The target is the WGR domain-containing protein of Lichenibacterium ramalinae.

Target sequence: MEHSPLGRQVTRAGVTVRVLIYRVPSEDLRWTLEIEDRLGGSTCWNRTFATAQEAYDVFEQHVRLEGIRSFTEPAARS

Starting nanobody, numbered sequentially along its chain: QVQLVESGGGLVQAGGSLRLSCAASGFTSDPRTEAWYRQAPGKEREWVAAIDFSLGIIKYADSVKGRFTISRDNAKNTVYLQMNSLKPEDTAVYYCYVKSGGSYWGQGTQVTVSA

Co-folded model of the target and the binder:
């Protein structure tokens, strides 16, 4: 398994998440984007990315549009 | 009329596997979220896994990450929860949840994991 150095902890509005960008080159040369939150949950995109930078940019856009707290909220809301 | 019917629960030894199914019918619009929740005796209901179709993401609670997999068969309009490496602490009633205009819950299926 190969991890991109673009993966890192990110803090916004007092919320910290770990950005993971990784691949298994023997299986797929494309990159997977995963977010681990402080409450122990994970969020994965159901697609892969051609470059690690593209994956990171998708993370940043998600935070811009949905907010960083979207990773720590329950999936179901009333 | 909307119906969610869970199945696949049962008694299994620790380390074993089960696959839960949630067959959905009667919906007039595409779902936005499909999820599994669970509730153990004396505890609050907690989410386990979810698919967010609008964002193209899948989420797992930390306690099940790497062991459980949520998936969907679009042709059967059925959501699955594959549960591997089961532990006694996974014992609970598991509920299917769908958000599609409104929020809908199944009646639940019991999963019991013995030591």
């Amino acid at each position: 398994m190969e991890h991109s150095p673009l993966g890192r902890q990110v803090t916004r509005a007092g919320v910290t998440v770990r950005v993971l960008i990784y691949r298994v080159p023997s299986e797929d040369l494309r990159w997977t984007l995963e977010i681990e939150d402080r409450l122990g949950g994970s969020t994965c995109w159901n697609r892969t990315f051609a470059t690690a930078q593209e994956a990171y940019d998708v993370f940043e856009q998600h935070v811009r549009l949905e907010g960083i707290r979207s990773f720590t909220e329950p999936a179901a809301r009333s | 009329q909307v119906q969610l019917v869970e199945s696949g629960g049962g008694l299994v030894q620790a380390g074993g596997s089960l696959r839960l199914s949630c067959a959905a019918s009667g919906f007039t619009s595409d779902p936005r979220t499909e999820a599994w929740y669970r509730q153990a005796p004396g505890k609050e209901r907690e989410w386990v896994a979810a698919i967010d179709f609008s964002l193209g993401i899948i989420k797992y609670a930390d306690s099940v990450k790497g062991r459980f997999t949520i998936s969907r068969d679009n042709a059967k309009n059925t959501v699955y929860l594959q549960m591997n490496s089961l532990k006694p602490e996974d014992t609970a009633v598991y509920y299917c949840y769908v958000k599609s205009g409104g929020s809908y819950w199944g009646q639940g299926t019991q999963v019991t994991v013995s030591a």

However plausible they seem, the structures and binding effects described here are computed, not measured.

## Round 1: Lys59 and Tyr97

The nanobody's Lys59 to Ile in CDR2 and Tyr97 to Phe in CDR3 together have a negative predicted effect. One removes a positive charge, the other a hydroxyl group. Neither the starting design nor the variant can be placed reliably on the target, so contacts cannot explain the loss. The starting sequence remains the working design.

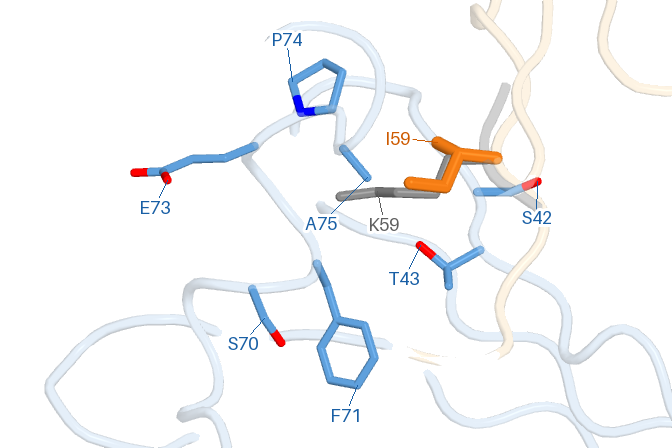
Lys59 to Ile, with the old side chain gray, the new one orange and target residues, including Thr43, Ser70 and Glu73, blue. Throughout, dashed lines are the polar contacts of just the one model drawn; a bond that most other predictions lack is treated as absent in the text.

## Round 2: Tyr97 and Ser103

With Tyr97 to His and Ser103 to Ala, both in CDR3, predicted binding is about the same. A smaller, more polar ring and the loss of serine's hydroxyl leave the binding geometry unresolved, and neither change is kept.

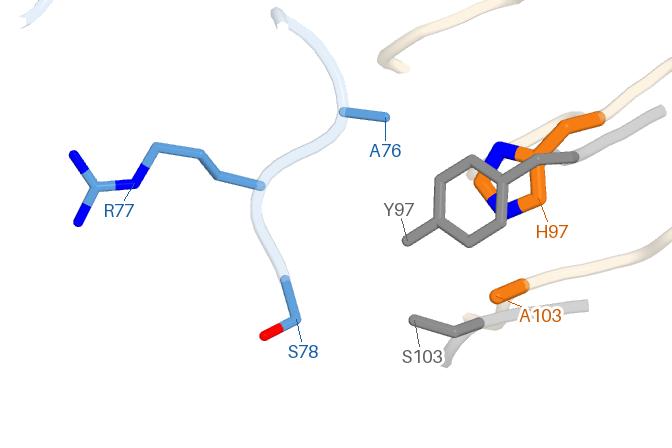
Tyr97 to His and Ser103 to Ala, with target Ala76, Arg77 and Ser78.

## Round 3: Thr33 and Asp52

A variant carrying Thr33 to Ile in CDR1 and Asp52 to Asn in CDR2 is predicted to bind more weakly. The first change makes a polar side chain hydrophobic, and the second neutralizes an acid. With no dependable model of the complex, the cause stays open. Both are dropped.

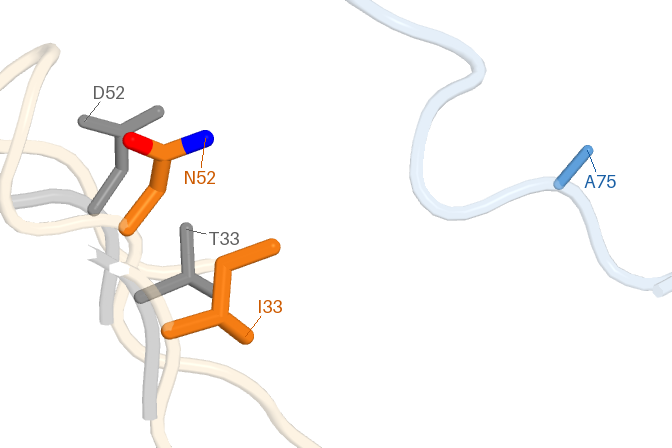
Thr33 to Ile and Asp52 to Asn, with target Ala75.

## Round 4: Ile57 and Lys59

For Ile57 to Asn and Lys59 to Gln, the predicted effect is negative. Neutral amides replace a hydrocarbon side chain and a charged one in CDR2. There are still no trustworthy contacts to compare, and the working design stands.

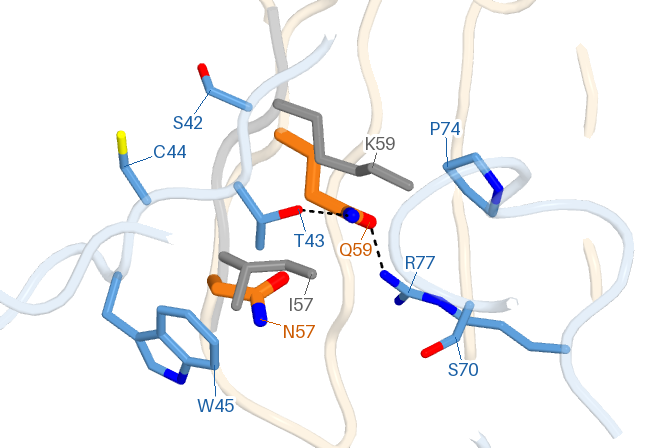
Ile57 to Asn and Lys59 to Gln, with target residues including Thr43, Trp45 and Ser70.

## Round 5: Ile58

Changing Ile58 to Leu in CDR2 gives a nanobody predicted to bind more tightly. A credible complex now emerges, in which Leu58 forms a backbone-to-backbone hydrogen bond with Cys44, on a target strand, and rests against target Asn46.

Leucine has the same atoms as isoleucine but branches one carbon farther from the main chain, which may let the two backbones approach more easily. Leu58 enters the working design.

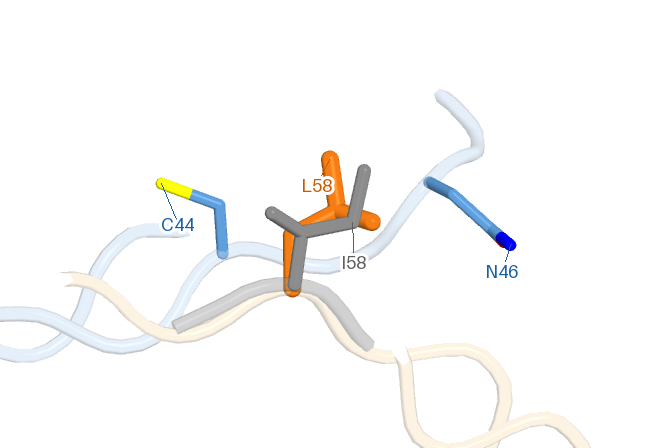
Ile58 to Leu, with target Cys44 and Asn46.

## Round 6: Asp52 and Tyr97

Asp52 to Gly with Tyr97 to His has a strongly negative predicted effect. In the working design, Tyr97 lies against target Ala76, while Asp52 has no lasting partner on the target. The variant has no reliable placement. Glycine may loosen CDR2, or histidine may cover the alanine less well, but the two effects cannot be separated. Neither change is retained.

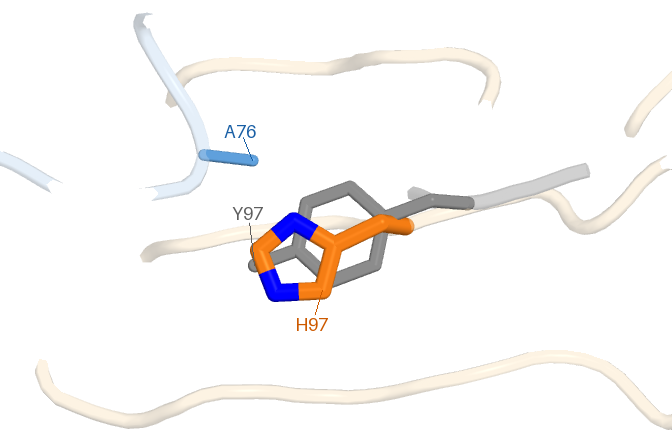
Tyr97 to His, with target Ala76.

## Round 7: Ile57 and Lys99

After Ile57 to Val in CDR2 and Lys99 to Gln in CDR3, the nanobody is predicted to bind more weakly. Ile57 sits against target Thr43 and Trp45, and Lys99 against the target's last two residues, Arg77 and Ser78. Valine offers the strand less hydrophobic surface, and glutamine has a shorter reach than lysine. Either could matter, though the new contacts are too uncertain to tell. The pair is set aside.

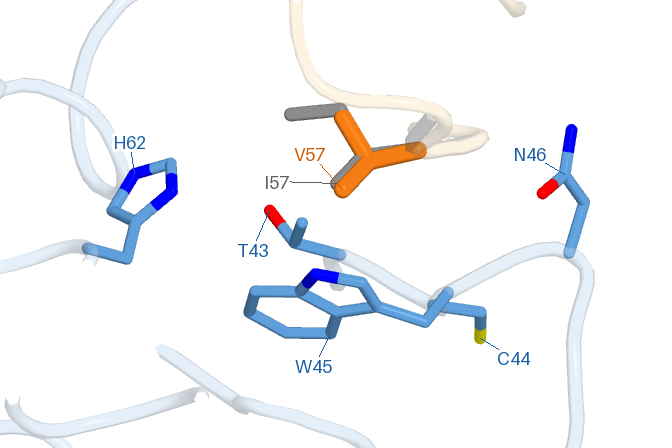
Ile57 to Val, with target residues including Thr43 and Trp45.

## Round 8: Ile57 and Lys59

Ile57 to Trp and Lys59 to Thr yield a variant predicted to bind much more weakly. In the working design, Lys59 runs along target Thr43 and hydrogen-bonds to the backbone of target Ser70 and Glu73. Threonine is probably too short to do both, while tryptophan may crowd the space beside target Trp45. The complex becomes ill-defined, and both changes are discarded.

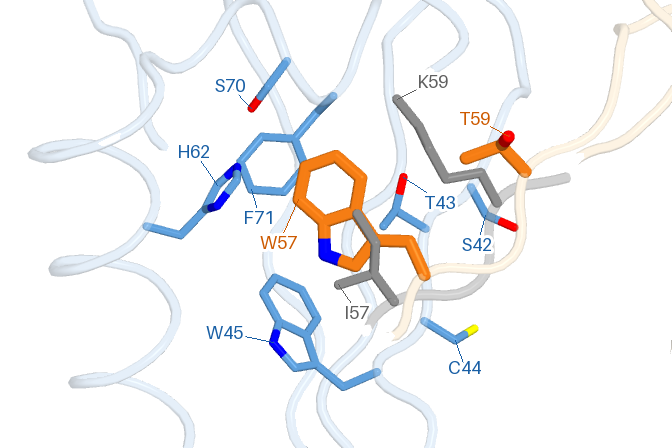
Ile57 to Trp and Lys59 to Thr, with target residues including Thr43, Trp45 and Ser70.

## Round 9: Lys59 and Lys99

The predicted effect of Lys59 to Leu with Lys99 to Ser is strongly negative. Leucine retains a hydrocarbon surface but lacks an amino group to donate hydrogen bonds to the target backbone. Serine may also fall short of target Arg77 and Ser78. These are inferences from the old contacts, since the variant cannot be positioned with confidence. Both lysines stay.

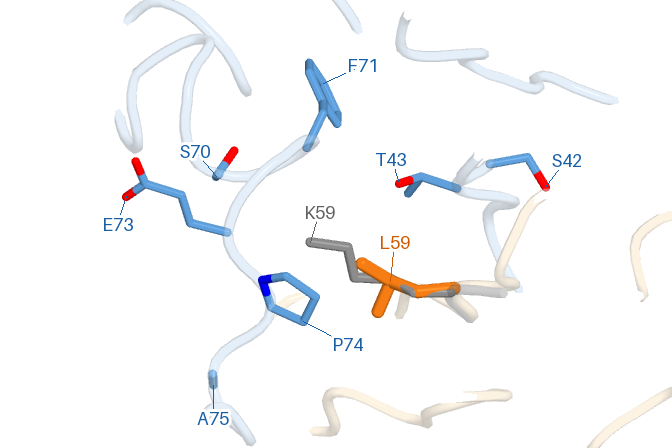
Lys59 to Leu, with target residues including Thr43, Ser70 and Glu73.

## Round 10: Ala50 and Ile57

With Ala50 to Pro and Ile57 to Leu, both in CDR2, the design is predicted to bind far more weakly. Ala50 touches target Ala75 in the working design. Proline removes a backbone hydrogen-bond donor and may distort the start of CDR2, while leucine's different branching may fit target Thr43 and Trp45 less well. No clear binding geometry survives, and the changes are rejected.

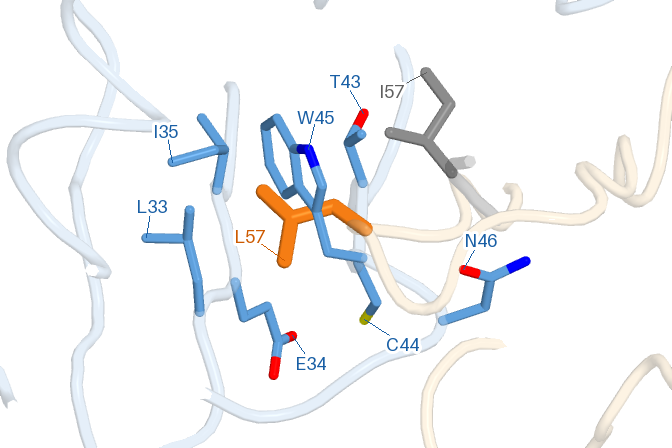
Ile57 to Leu, with the variant laid onto the earlier design's pose and target residues including Thr43 and Trp45.

## Round 11: Ser29 and Leu55

Ser29 to Asp in CDR1 and Leu55 to Arg in CDR2 have a positive predicted effect. Leu55 merely leans on target Glu66, whereas Arg55 forms a salt bridge with it, though at the price of lying near the like charge of target Arg77. The nanobody's Asp52 also gains a salt bridge, to that same Arg77.

Some packing is lost: Ile57 leaves target Thr43, Lys59 leaves target Ala75, and Tyr97 leaves target Ala76. The new charge pairs plausibly outweigh this. Position 29 has no persistent target contact before or after, although an indirect contribution remains possible. Both changes are carried forward.

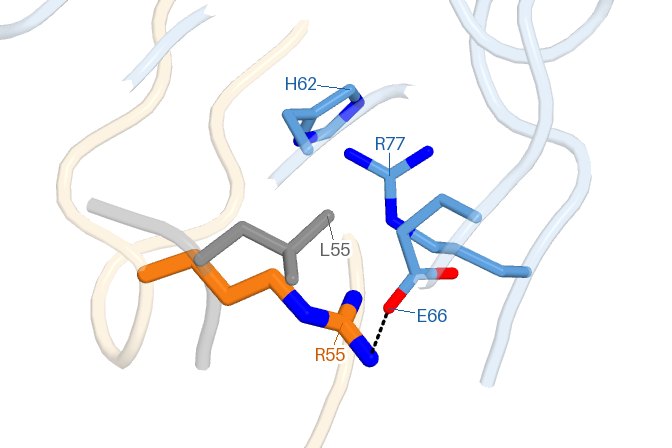
Leu55 to Arg, with target His62, Glu66 and Arg77.

## Round 12: Thr33 and Arg55

The combination of Thr33 to Val and Arg55 to Gly is predicted to bind more tightly. Val33 keeps threonine's contact with target Ala75, now with a wholly nonpolar side chain. Gly55 gives up the salt bridge to target Glu66 and instead hydrogen-bonds through its backbone to target Asn46.

Asp52 loses its salt bridge too, but the nanobody's Tyr37 and Tyr97 now meet target Ala76, and its Tyr60 meets target Cys44. Glycine's flexibility may allow a closer fit that is worth more than the charge pairs, although valine could share the credit. Both join the working design.

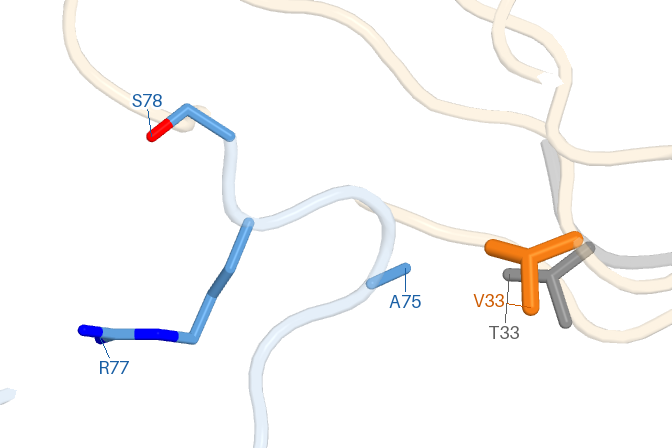
Thr33 to Val, with target Ala75, Arg77 and Ser78.

## Round 13: Thr28

Thr28 to Ile in CDR1 leaves predicted binding essentially unchanged. Neither residue engages the target consistently, so the added hydrophobic surface apparently has nothing to cover. Thr28 stays.

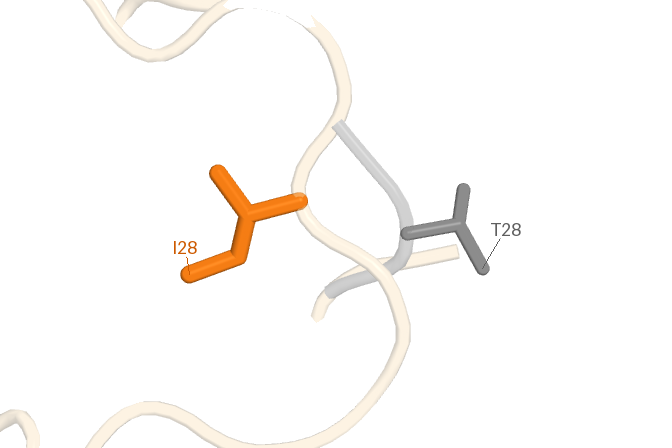
Thr28 to Ile, with no target residue near enough to be drawn.

## Round 14: Leu58 and Tyr97

Leu58 to Ile, paired with Tyr97 to Leu, has a strongly negative predicted effect. The changes alter the residue that holds target Cys44 and Asn46 and remove the ring that covers target Ala76, and the nanobody's placement becomes uncertain. Round 5 suggests that restoring isoleucine is costly, but losing the ring may add to the damage. Neither is adopted.

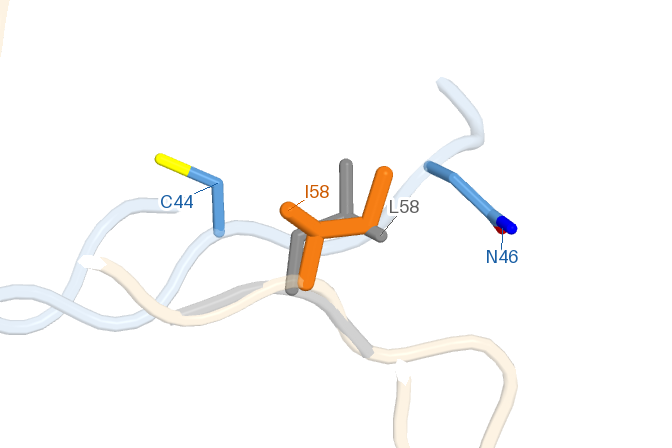
Leu58 to Ile, with target Cys44 and Asn46.

## Round 15: Ala50 and Lys59

A nanobody with Ala50 to Ile and Lys59 to Leu is predicted to bind much more weakly. Isoleucine adds bulk where a methyl group already reaches target Ala75, and leucine cannot reproduce lysine's hydrogen bonds to target Ser70 and Glu73. Either could explain why no convincing complex is found. The working design is unchanged.

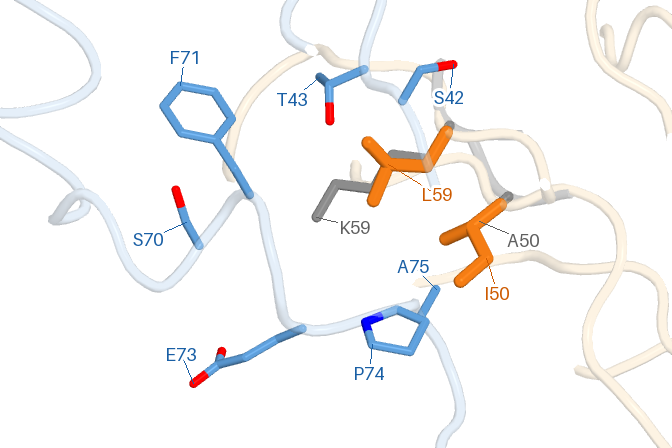
Ala50 to Ile and Lys59 to Leu, with the variant laid onto the earlier design's pose and target residues including Ser70, Glu73 and Ala75.

## Round 16: Gly55 and Gly56

For Gly55 to Tyr and Gly56 to Leu, the predicted effect is large and negative. Both CDR2 glycines hydrogen-bond through their backbones to target Asn46. Position 55 has accommodated leucine and arginine, so bulk there is an incomplete explanation. Position 56 may need a backbone conformation that favors glycine, but the variant's geometry is too uncertain to confirm this. Both glycines remain.

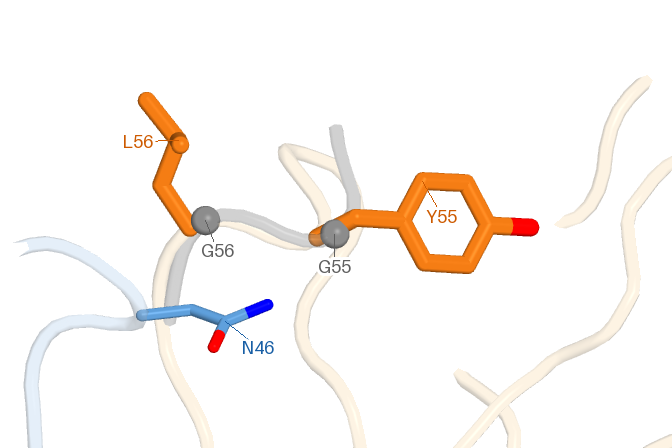
Gly55 to Tyr and Gly56 to Leu, with target Asn46.

## Round 17: Val33 and Lys99

With Val33 to Ile in CDR1 and Lys99 to Thr in CDR3, the design is predicted to bind more tightly. Val33 touches target Ala75, whereas Ile33 has no regular target partner. Lys99 by now has none either, nor does the threonine replacing it. The contacts therefore do not explain the gain. Both changes are kept.

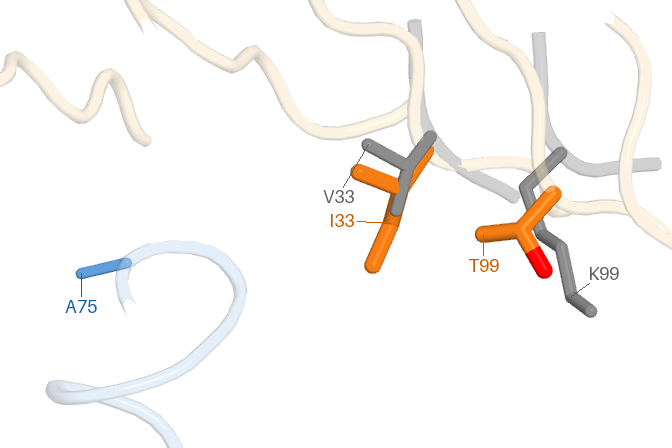
Val33 to Ile and Lys99 to Thr, with target Ala75.

## Round 18: Arg32 and Ser100

Arg32 to Asp in CDR1 and Ser100 to Asp in CDR3 produce a strongly negative predicted effect. Neither position holds a contact with the target before or after. Elsewhere, Ala50 even gains a contact with target Ala75, and the nanobody's Asp62 a hydrogen bond to the backbone of target Gly41. The shift toward negative charge might unsettle the loops, but the contacts do not account for the loss. The pair is dropped.

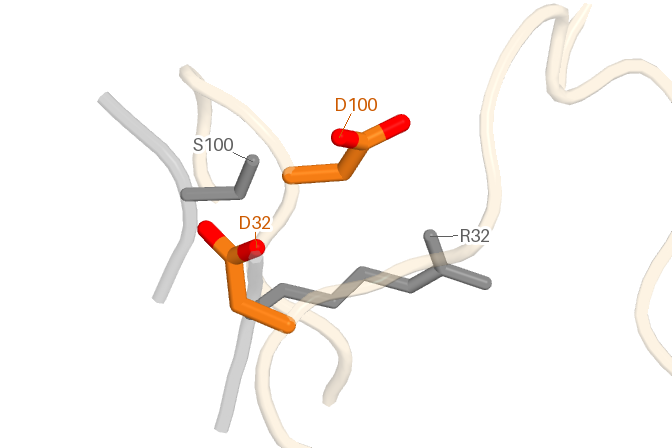
Arg32 to Asp and Ser100 to Asp, with no target residue near enough to be drawn.

## The resulting design

The best design overall comes from round 17 and is predicted to bind far more tightly than the start, with moderate confidence in its modelled interface. Its net changes are Ser29 to Asp, Thr33 to Ile, Leu55 to Gly, Ile58 to Leu and Lys99 to Thr.

Final sequence: QVQLVESGGGLVQAGGSLRLSCAASGFTDDPRIEAWYRQAPGKEREWVAAIDFSGGILKYADSVKGRFTISRDNAKNTVYLQMNSLKPEDTAVYYCYVTSGGSYWGQGTQVTVSA

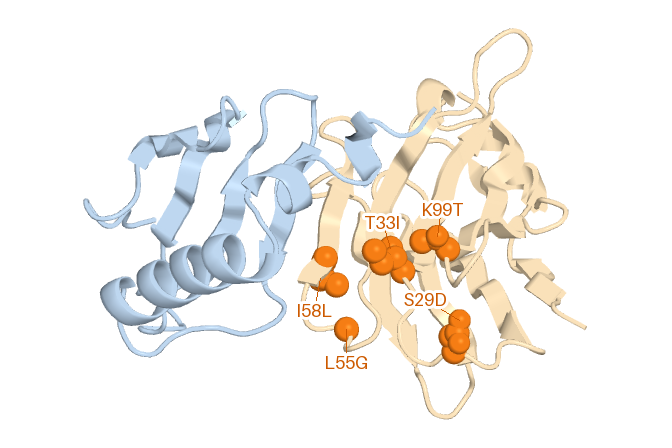
The whole final complex, with the target pale blue, the nanobody pale orange and side chains that differ from the start as orange spheres.

## What the target wants

The predictions favor a binder that lays CDR2 and the adjoining framework along the target from Gly40 to Asn46. The nanobody's Gly56, Leu58, Tyr60 and Asp62 pair backbone to backbone with target Asn46, Cys44, Ser42 and Gly40, respectively. The framework adds Trp47 against target Pro74 and a salt bridge from Lys65 to target Glu34, though no round tests these residues.

The clearest preference is for leucine over isoleucine at binder position 58, the only gain traced to a single change. Paired changes also point to glycines at 55 and 56, isoleucine at 57 against target Trp45, and lysine at 59, whose long chain and amino group reach the backbone of target Ser70 and Glu73.

The predictions argue against replacing Ile57 or Lys59, since every variant that does so fares worse. They also disfavor the combinations that put proline or isoleucine at 50, large side chains at both 55 and 56, or acids at both 32 and 100. Overall, they suggest that preserving the close backbone fit matters more than adding salt bridges around it.